# Substitutions in a minibinder against an AtuA-like ferredoxin-fold protein

The target was the AtuA-like ferredoxin-fold domain-containing protein from Adineta steineri.

Target sequence: MNFRQLAKGHKFGPTIKVPVDTVILGRSGDKGGNVNLGLFVHEADEYEWFRSYFTRERLQQLIGDDWKKSYFIERVEMPHIYAIHYVVYGILGRGVSSSIILDNLGKGFADYIRSKYIDIPEKFVRRYDGKTYDN

Starting minibinder: MEVKFENEEELKKKSPEVYDKLRKLLEKILKDDYPDDLELISGVLDIVGNLISSMSSNPEEAEKAIDEIEEALKNNPPREVFKILR

Co-folded model of the target and the binder:
């Protein structure tokens, strides 16, 4: 067994497969042939996991079969507000009307991504799970 | 911690001057204290996201938007500016 593998698996604790929106908030829009996606979390410890987990490759994986090799992802980290912004270049074609399905994805892209299942550390999921805060 | 563009070289090639303006604006507005106001954070992210996306497709439009935000910031704190420009 490799110590590096054990350390990687335990850095944020055990995970559970749940939708992205369980812990991660987001908004999206379209500009030209591109989608802009802003994702953010509530807490600093969540952000450390989030920035390490939600790479450009991860976003491409979540797009899945809708991904084409001509698309390109720009990723910008904004730690002061616990956010990462992504621009997915070309996914809406050469304009807003190149595909009706892709046009709808541009306006609802955050909901599309946030509905996907990912491995979120259980400790972060439990933070929002079924509990009523006294405030 | 600072704003980090993973594709900095590509953005710079489109317009180095507008890229520098964008980066400086983001650093300025993202240093402000945003309490746990999710609507304000969402609004900031929307405006910042539109600036980043415009930089890629239309740097002149991005520069105009940056200049308007900078002008508004001369007379108002970021919290008020982002409520007005939403």

Every structure and binding effect described here was a computational prediction, not a measurement.

## L to N at position 45 and S to Q at position 54

In the binder's third helix, L45 lay against target G38, F40 and A83, while S54 grazed target K31. For this mutant, the predicted affinity held steady, so the starting design remained the current lead.

N45 gave up F40 and A83 but hydrogen-bonded to target H85, and Q54 settled against K31. New polar bonding may have offset the lost hydrophobic contact.

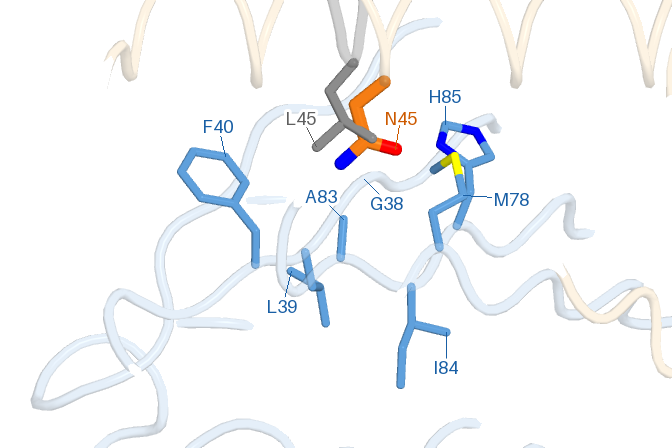
L to N at position 45 near target G38, F40 and H85, with the old side chain gray, the new one orange and target residues blue. These views use one predicted model apiece and draw its polar contacts as dashes; the text counts only contacts that most of the models share.

## E to L at position 2 and L to K at position 45

Binder E2, in the N-terminal loop, only brushed target E77 and P79, while L45 covered the patch around target F40. The short version: likely far worse binding, and the pair was dropped.

No reliable complex emerged. Burying a lysine's charge on that largely nonpolar patch could be costly, though either substitution might have been responsible.

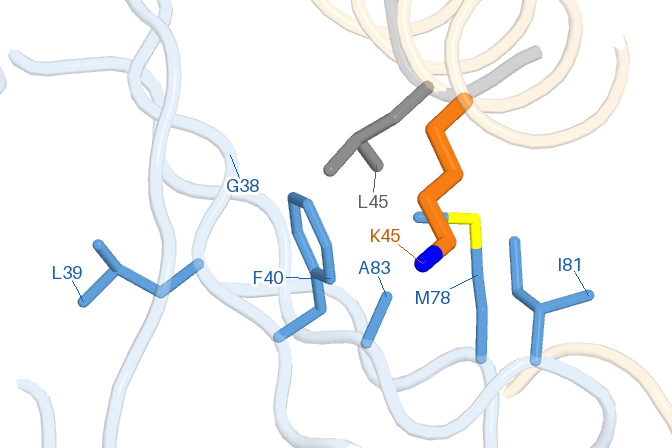
L to K at position 45 near target G38, F40 and M78.

## L to F at position 11 and G to N at position 49

L11, in the binder's first helix, rested on target E74, and G49, in the third, lightly touched target N36 and H85. Introduced together, these substitutions were a large predicted setback for binding and were discarded.

The binder's placement became uncertain. Both residues grew, so crowding at either site was plausible.

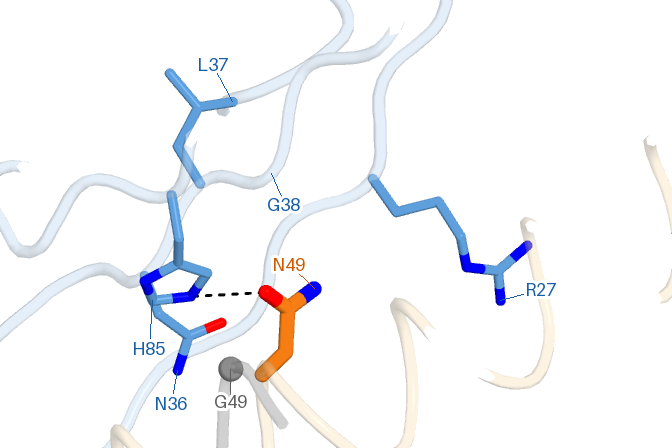
G to N at position 49 near target N36 and H85.

## E to H at position 2 and I to F at position 52

Binder E2 was peripheral, whereas I52, in the third helix, sat against target V76 and H85. The computed verdict was sharply reduced binding, leaving the current lead unchanged.

There was no dependable model to inspect. A rigid ring may not have fitted the isoleucine's space, but H2 could not be cleared of blame.

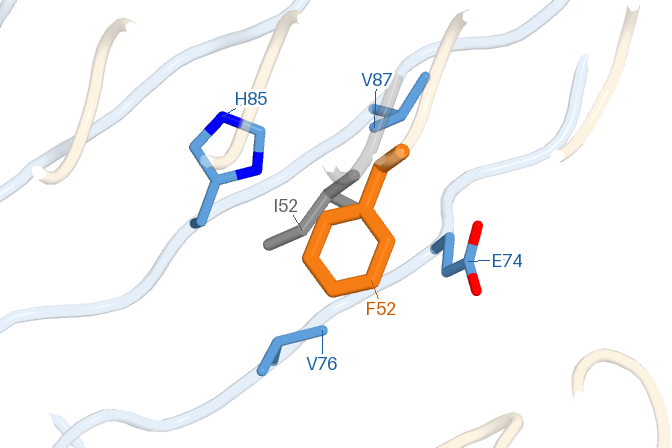
I to F at position 52 near target V76, H85 and V87.

## F to K at position 5 and S to N at position 42

F5, in the binder's N-terminal loop, leaned on target V76, and S42, in the third helix, met target R27. Modelled binding was severely impaired, and neither substitution was kept.

The mutant found no convincing position on the target. Losing the hydrophobic ring beside V76 was one possible cause, with N42's share unresolved.

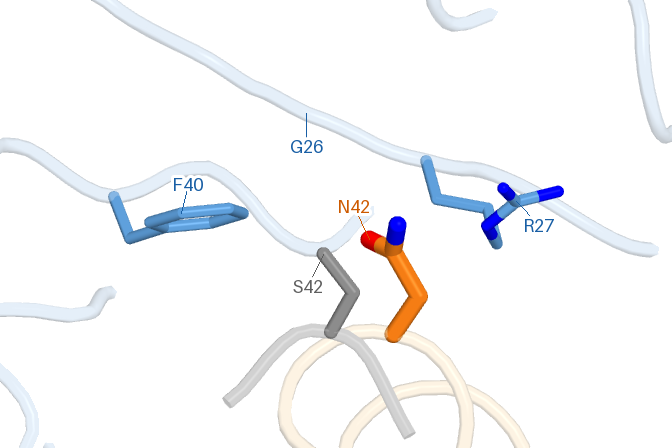
S to N at position 42 near target R27 and F40.

## S to M at position 54 and S to R at position 56

Late in the binder's third helix, S54 skimmed target K31, and S56 touched and hydrogen-bonded to target Y89. This mutant was a keeper, predicted to bind better, and became the current lead.

Binder R56 lay against target F72 and Y89 and formed a salt bridge with target E74, while M54 still only skimmed K31. Arginine's long stem and positive tip suit aromatic rings beside an acid, although the pairing left the credit undivided.

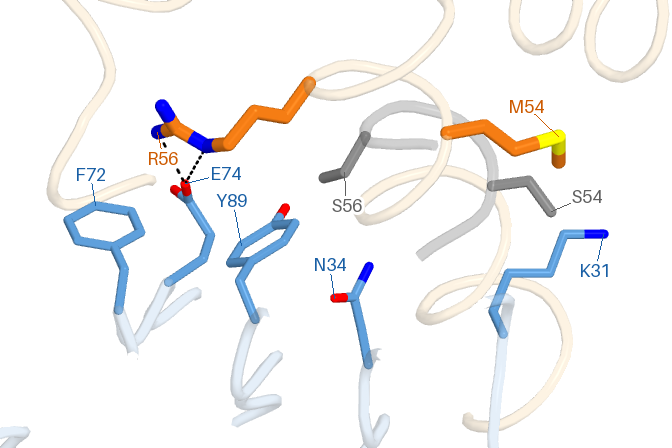
S to R at position 56 and S to M at position 54 near target K31, F72, E74 and Y89.

## I to L at position 41

I41, in the binder's third helix, contacted target F40. For this mutant, the predicted affinity declined, and isoleucine stayed.

L41 reached both F40 and target I81, but binder L38 lost target L25 and F40, and binder L30 lost target H80. Moving the side chain's branch point may have unsettled its neighbours.

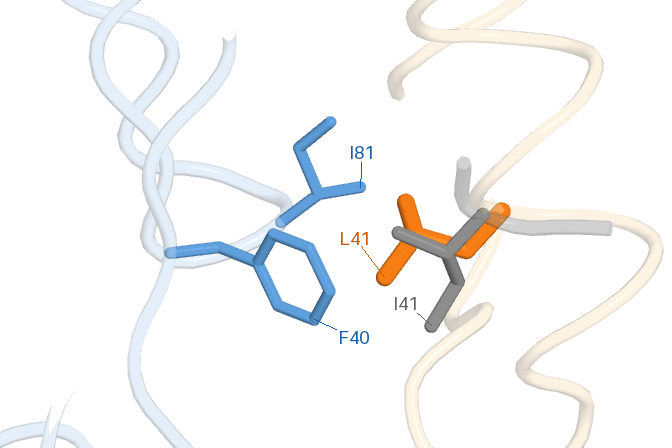
I to L at position 41 near target F40 and I81.

## K to E at position 4 and F to Y at position 5

Binder K4 paired its backbone with target E77 and lay near the like-charged target R51, while F5 covered target V76. In short, binding was likely far worse, and both substitutions were rejected.

No trustworthy arrangement was predicted. E4 might have traded repulsion from R51 for repulsion from E77, or tyrosine's hydroxyl might have suited a nonpolar site poorly.

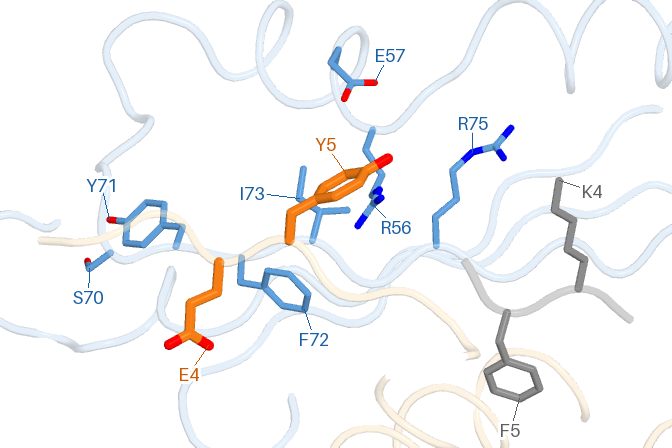
K to E at position 4 and F to Y at position 5, laid onto the earlier design's pose, near target R56, F72 and R75.

## L to E at position 45 and R to S at position 56

Binder L45 touched target G38 and F40, and binder R56 engaged target F72, E74 and Y89. Together, the substitutions were a major setback for modelled binding and were abandoned.

The complex could not be placed with confidence. Serine had been workable at position 56 in the starting design, so suspicion fell mainly on E45. Like lysine, it brought charge to a site that had tolerated neutral asparagine.

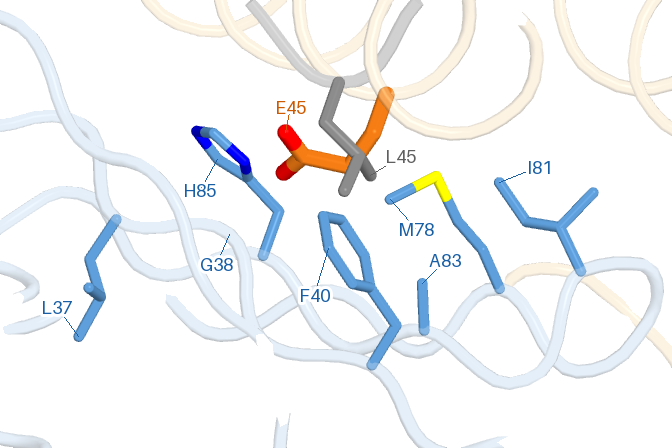
L to E at position 45 near target G38, F40 and H85.

## G to R at position 49

Binder G49 made faint contact with target N36, H85 and V87. The verdict was greatly reduced predicted binding, so glycine was retained.

No credible complex remained. Together with the earlier mutant carrying N49, this suggested that the helix passed too close to the target's strands for a sizeable side chain.

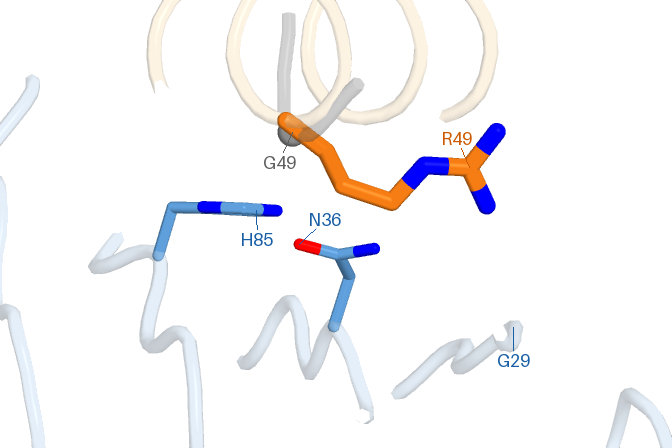
G to R at position 49 near target G29, N36 and H85.

## L to F at position 45

Binder L45 rested on target G38 and F40. Predicted binding was improved, and this mutant became the current lead.

F45 spread across target G38, L39, F40, M78, A83 and H85, while binder I41 gained target I81 and binder V44 gained target M78. The ring probably filled a hollow over the small G38 and A83 more completely than leucine had.

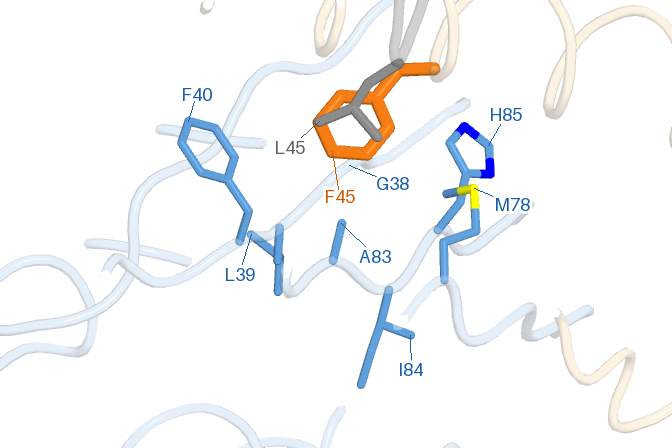
L to F at position 45 near target G38, F40, M78, A83 and H85.

## N to R at position 7 and P to G at position 35

Binder N7 touched target E74 and hydrogen-bonded to target R56 and the backbone of target R75. P35, in a binder loop, grazed target I81. The mutant brought no predicted gain or loss and was not carried forward.

R7 contacted target F72 and E74 and bonded to the backbone of target I73, but placed its charge near target R56. G35 made no lasting contact. Gains and penalties may have cancelled.

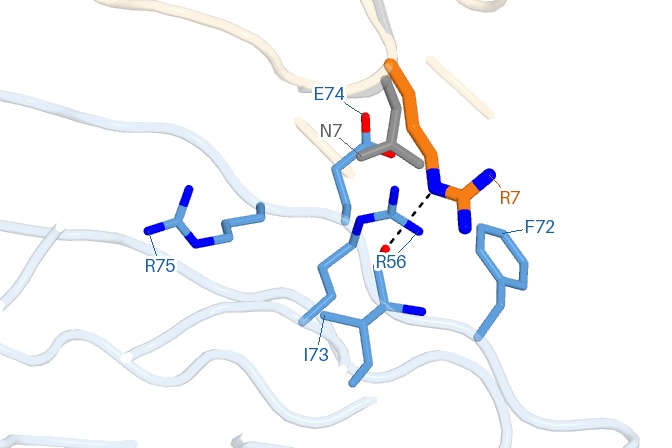
N to R at position 7 near target R56, F72, I73 and E74.

## L to N at position 38

L38, early in the binder's third helix, lay against target F40. For this mutant, the computed affinity held steady, and the current lead stood.

N38 scarcely reached F40, and binder N50 lost its hydrogen bond to target N36. Neither contact seemed to carry much weight.

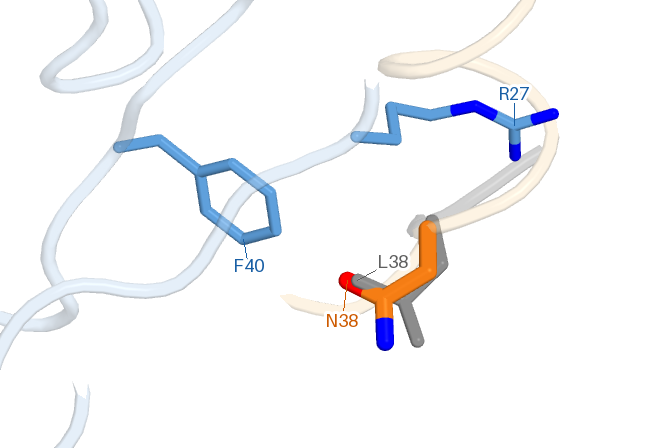
L to N at position 38 near target R27 and F40.

## E to D at position 6 and R to Q at position 56

Binder E6 formed salt bridges with target R56 and R75 and paired backbones with R75. The binder's own R56 bridged to target E74 and touched target F72 and Y89. The short version: likely no change in binding, so neither substitution was adopted.

D6 kept both salt bridges and the backbone pairing, while Q56 retained only Y89. The bridge to E74 therefore appeared dispensable, at least in this combination.

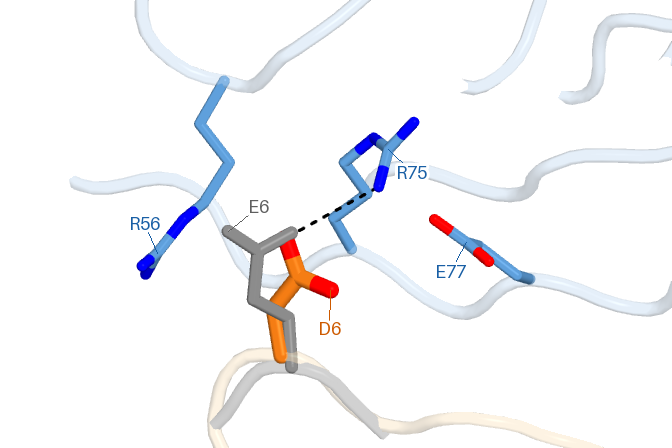
E to D at position 6 near target R56, R75 and E77.

## V to I at position 44

V44, in the binder's third helix, touched target M78 and I81. Introduced into the current lead, isoleucine was a neutral change for predicted binding and was not kept.

I44 held I81 but lost M78, and binder V3 and I41 lost their contacts with M78 and I81, respectively. The extra carbon seemed to rearrange the packing without improving it.

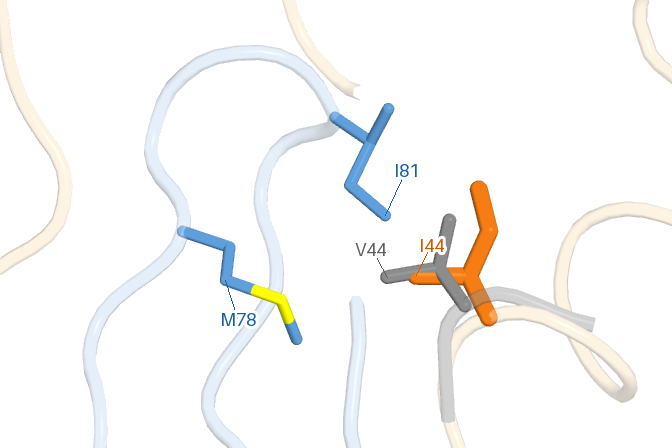
V to I at position 44 near target M78 and I81.

## I to W at position 52

Binder I52 sat against target E74, V76 and V87. The modelled verdict was drastically reduced binding, and isoleucine remained.

The prediction settled on no reliable binding mode. Echoing the mutant with F52, this suggested a site too tight for aromatic rings.

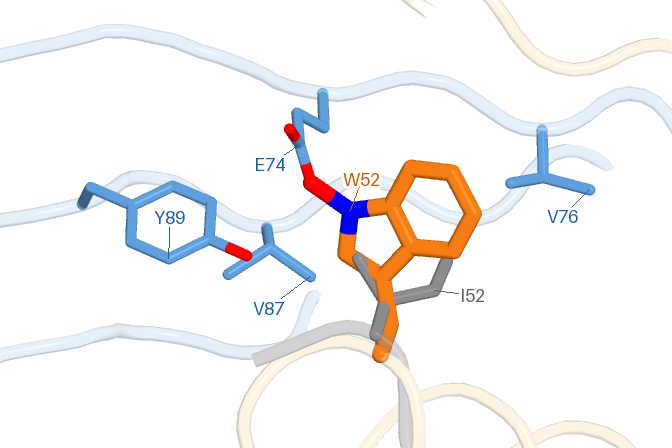
I to W at position 52 near target E74, V76 and V87.

## L to M at position 30 and V to I at position 44

L30, in the binder's second helix, contacted target M78, H80 and I81, and V44 shared M78 and I81. Predicted binding was heavily impaired, and the pair was set aside.

M30 gained a backbone hydrogen bond to H80 but lost I81, and I44 only brushed its partners. Because I44 alone had been neutral, methionine or the combination had probably loosened this hydrophobic cluster.

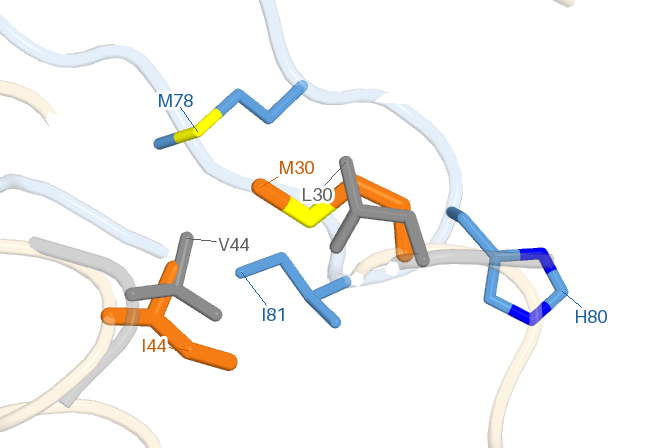
L to M at position 30 and V to I at position 44 near target M78, H80 and I81.

## N to Q at position 7 and S to F at position 42

Binder N7 contacted target R56, E74 and the R75 backbone, while binder S42 hardly reached target R27. This mutant was a keeper, expected to bind better, and became the current lead.

Q7 preserved the backbone hydrogen bond and lay against target R56, F72 and E74. F42 rested on target R27 and F40. Glutamine offered reach without charge, and a phenyl ring suits arginine and aromatic neighbours, but neither substitution was tested alone.

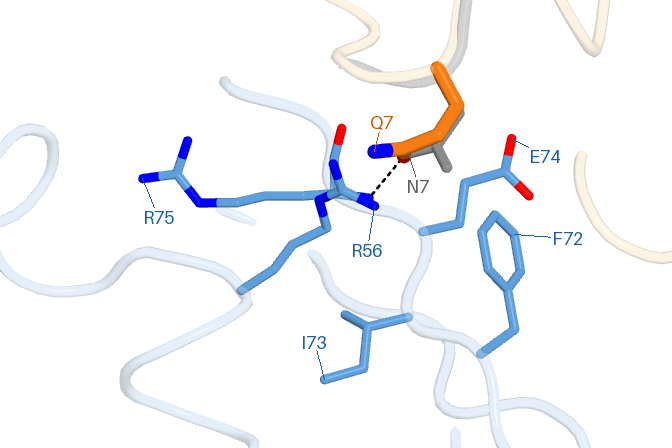
N to Q at position 7 near target R56, F72, E74 and R75.

## What the predictions favored

The best design carried Q7, F42, F45, M54 and R56 and was predicted to bind far better than the starting minibinder.

Final sequence: MEVKFEQEEELKKKSPEVYDKLRKLLEKILKDDYPDDLELIFGVFDIVGNLISMMRSNPEEAEKAIDEIEEALKNNPPREVFKILR

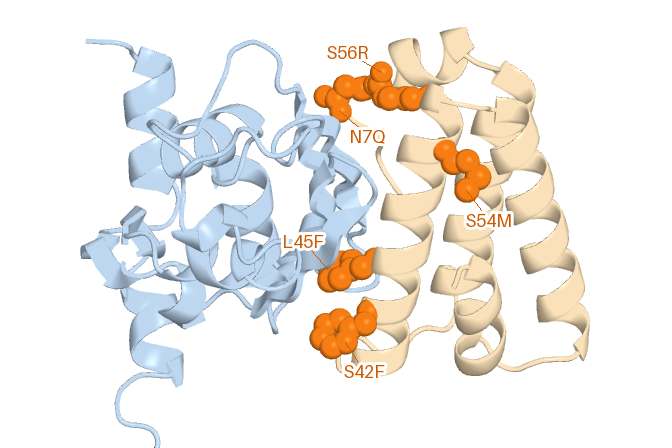
The whole final complex, with the target pale blue, the binder pale orange and side chains that differ from the start as orange spheres.

The predictions favored a helix laid across the target's strands, with phenylalanine at binder position 45 over target G38, F40 and A83 as the clearest single gain. Nearby, they favored keeping binder L30, I41 and V44 around target F40, M78 and I81, with glycine at position 49 and isoleucine at position 52.

In the binder's N-terminal loop, the favored designs paired backbones with target R75 and E77, kept F5 on target V76, and held an acid at position 6 facing target R56 and R75. Binder Q7 with F42, and M54 with R56, were supported as pairs, though position 56 also tolerated glutamine.

The predictions argued against bulk at binder positions 49 and 52 and, less certainly, against charge at position 45 or replacing F5 or L30.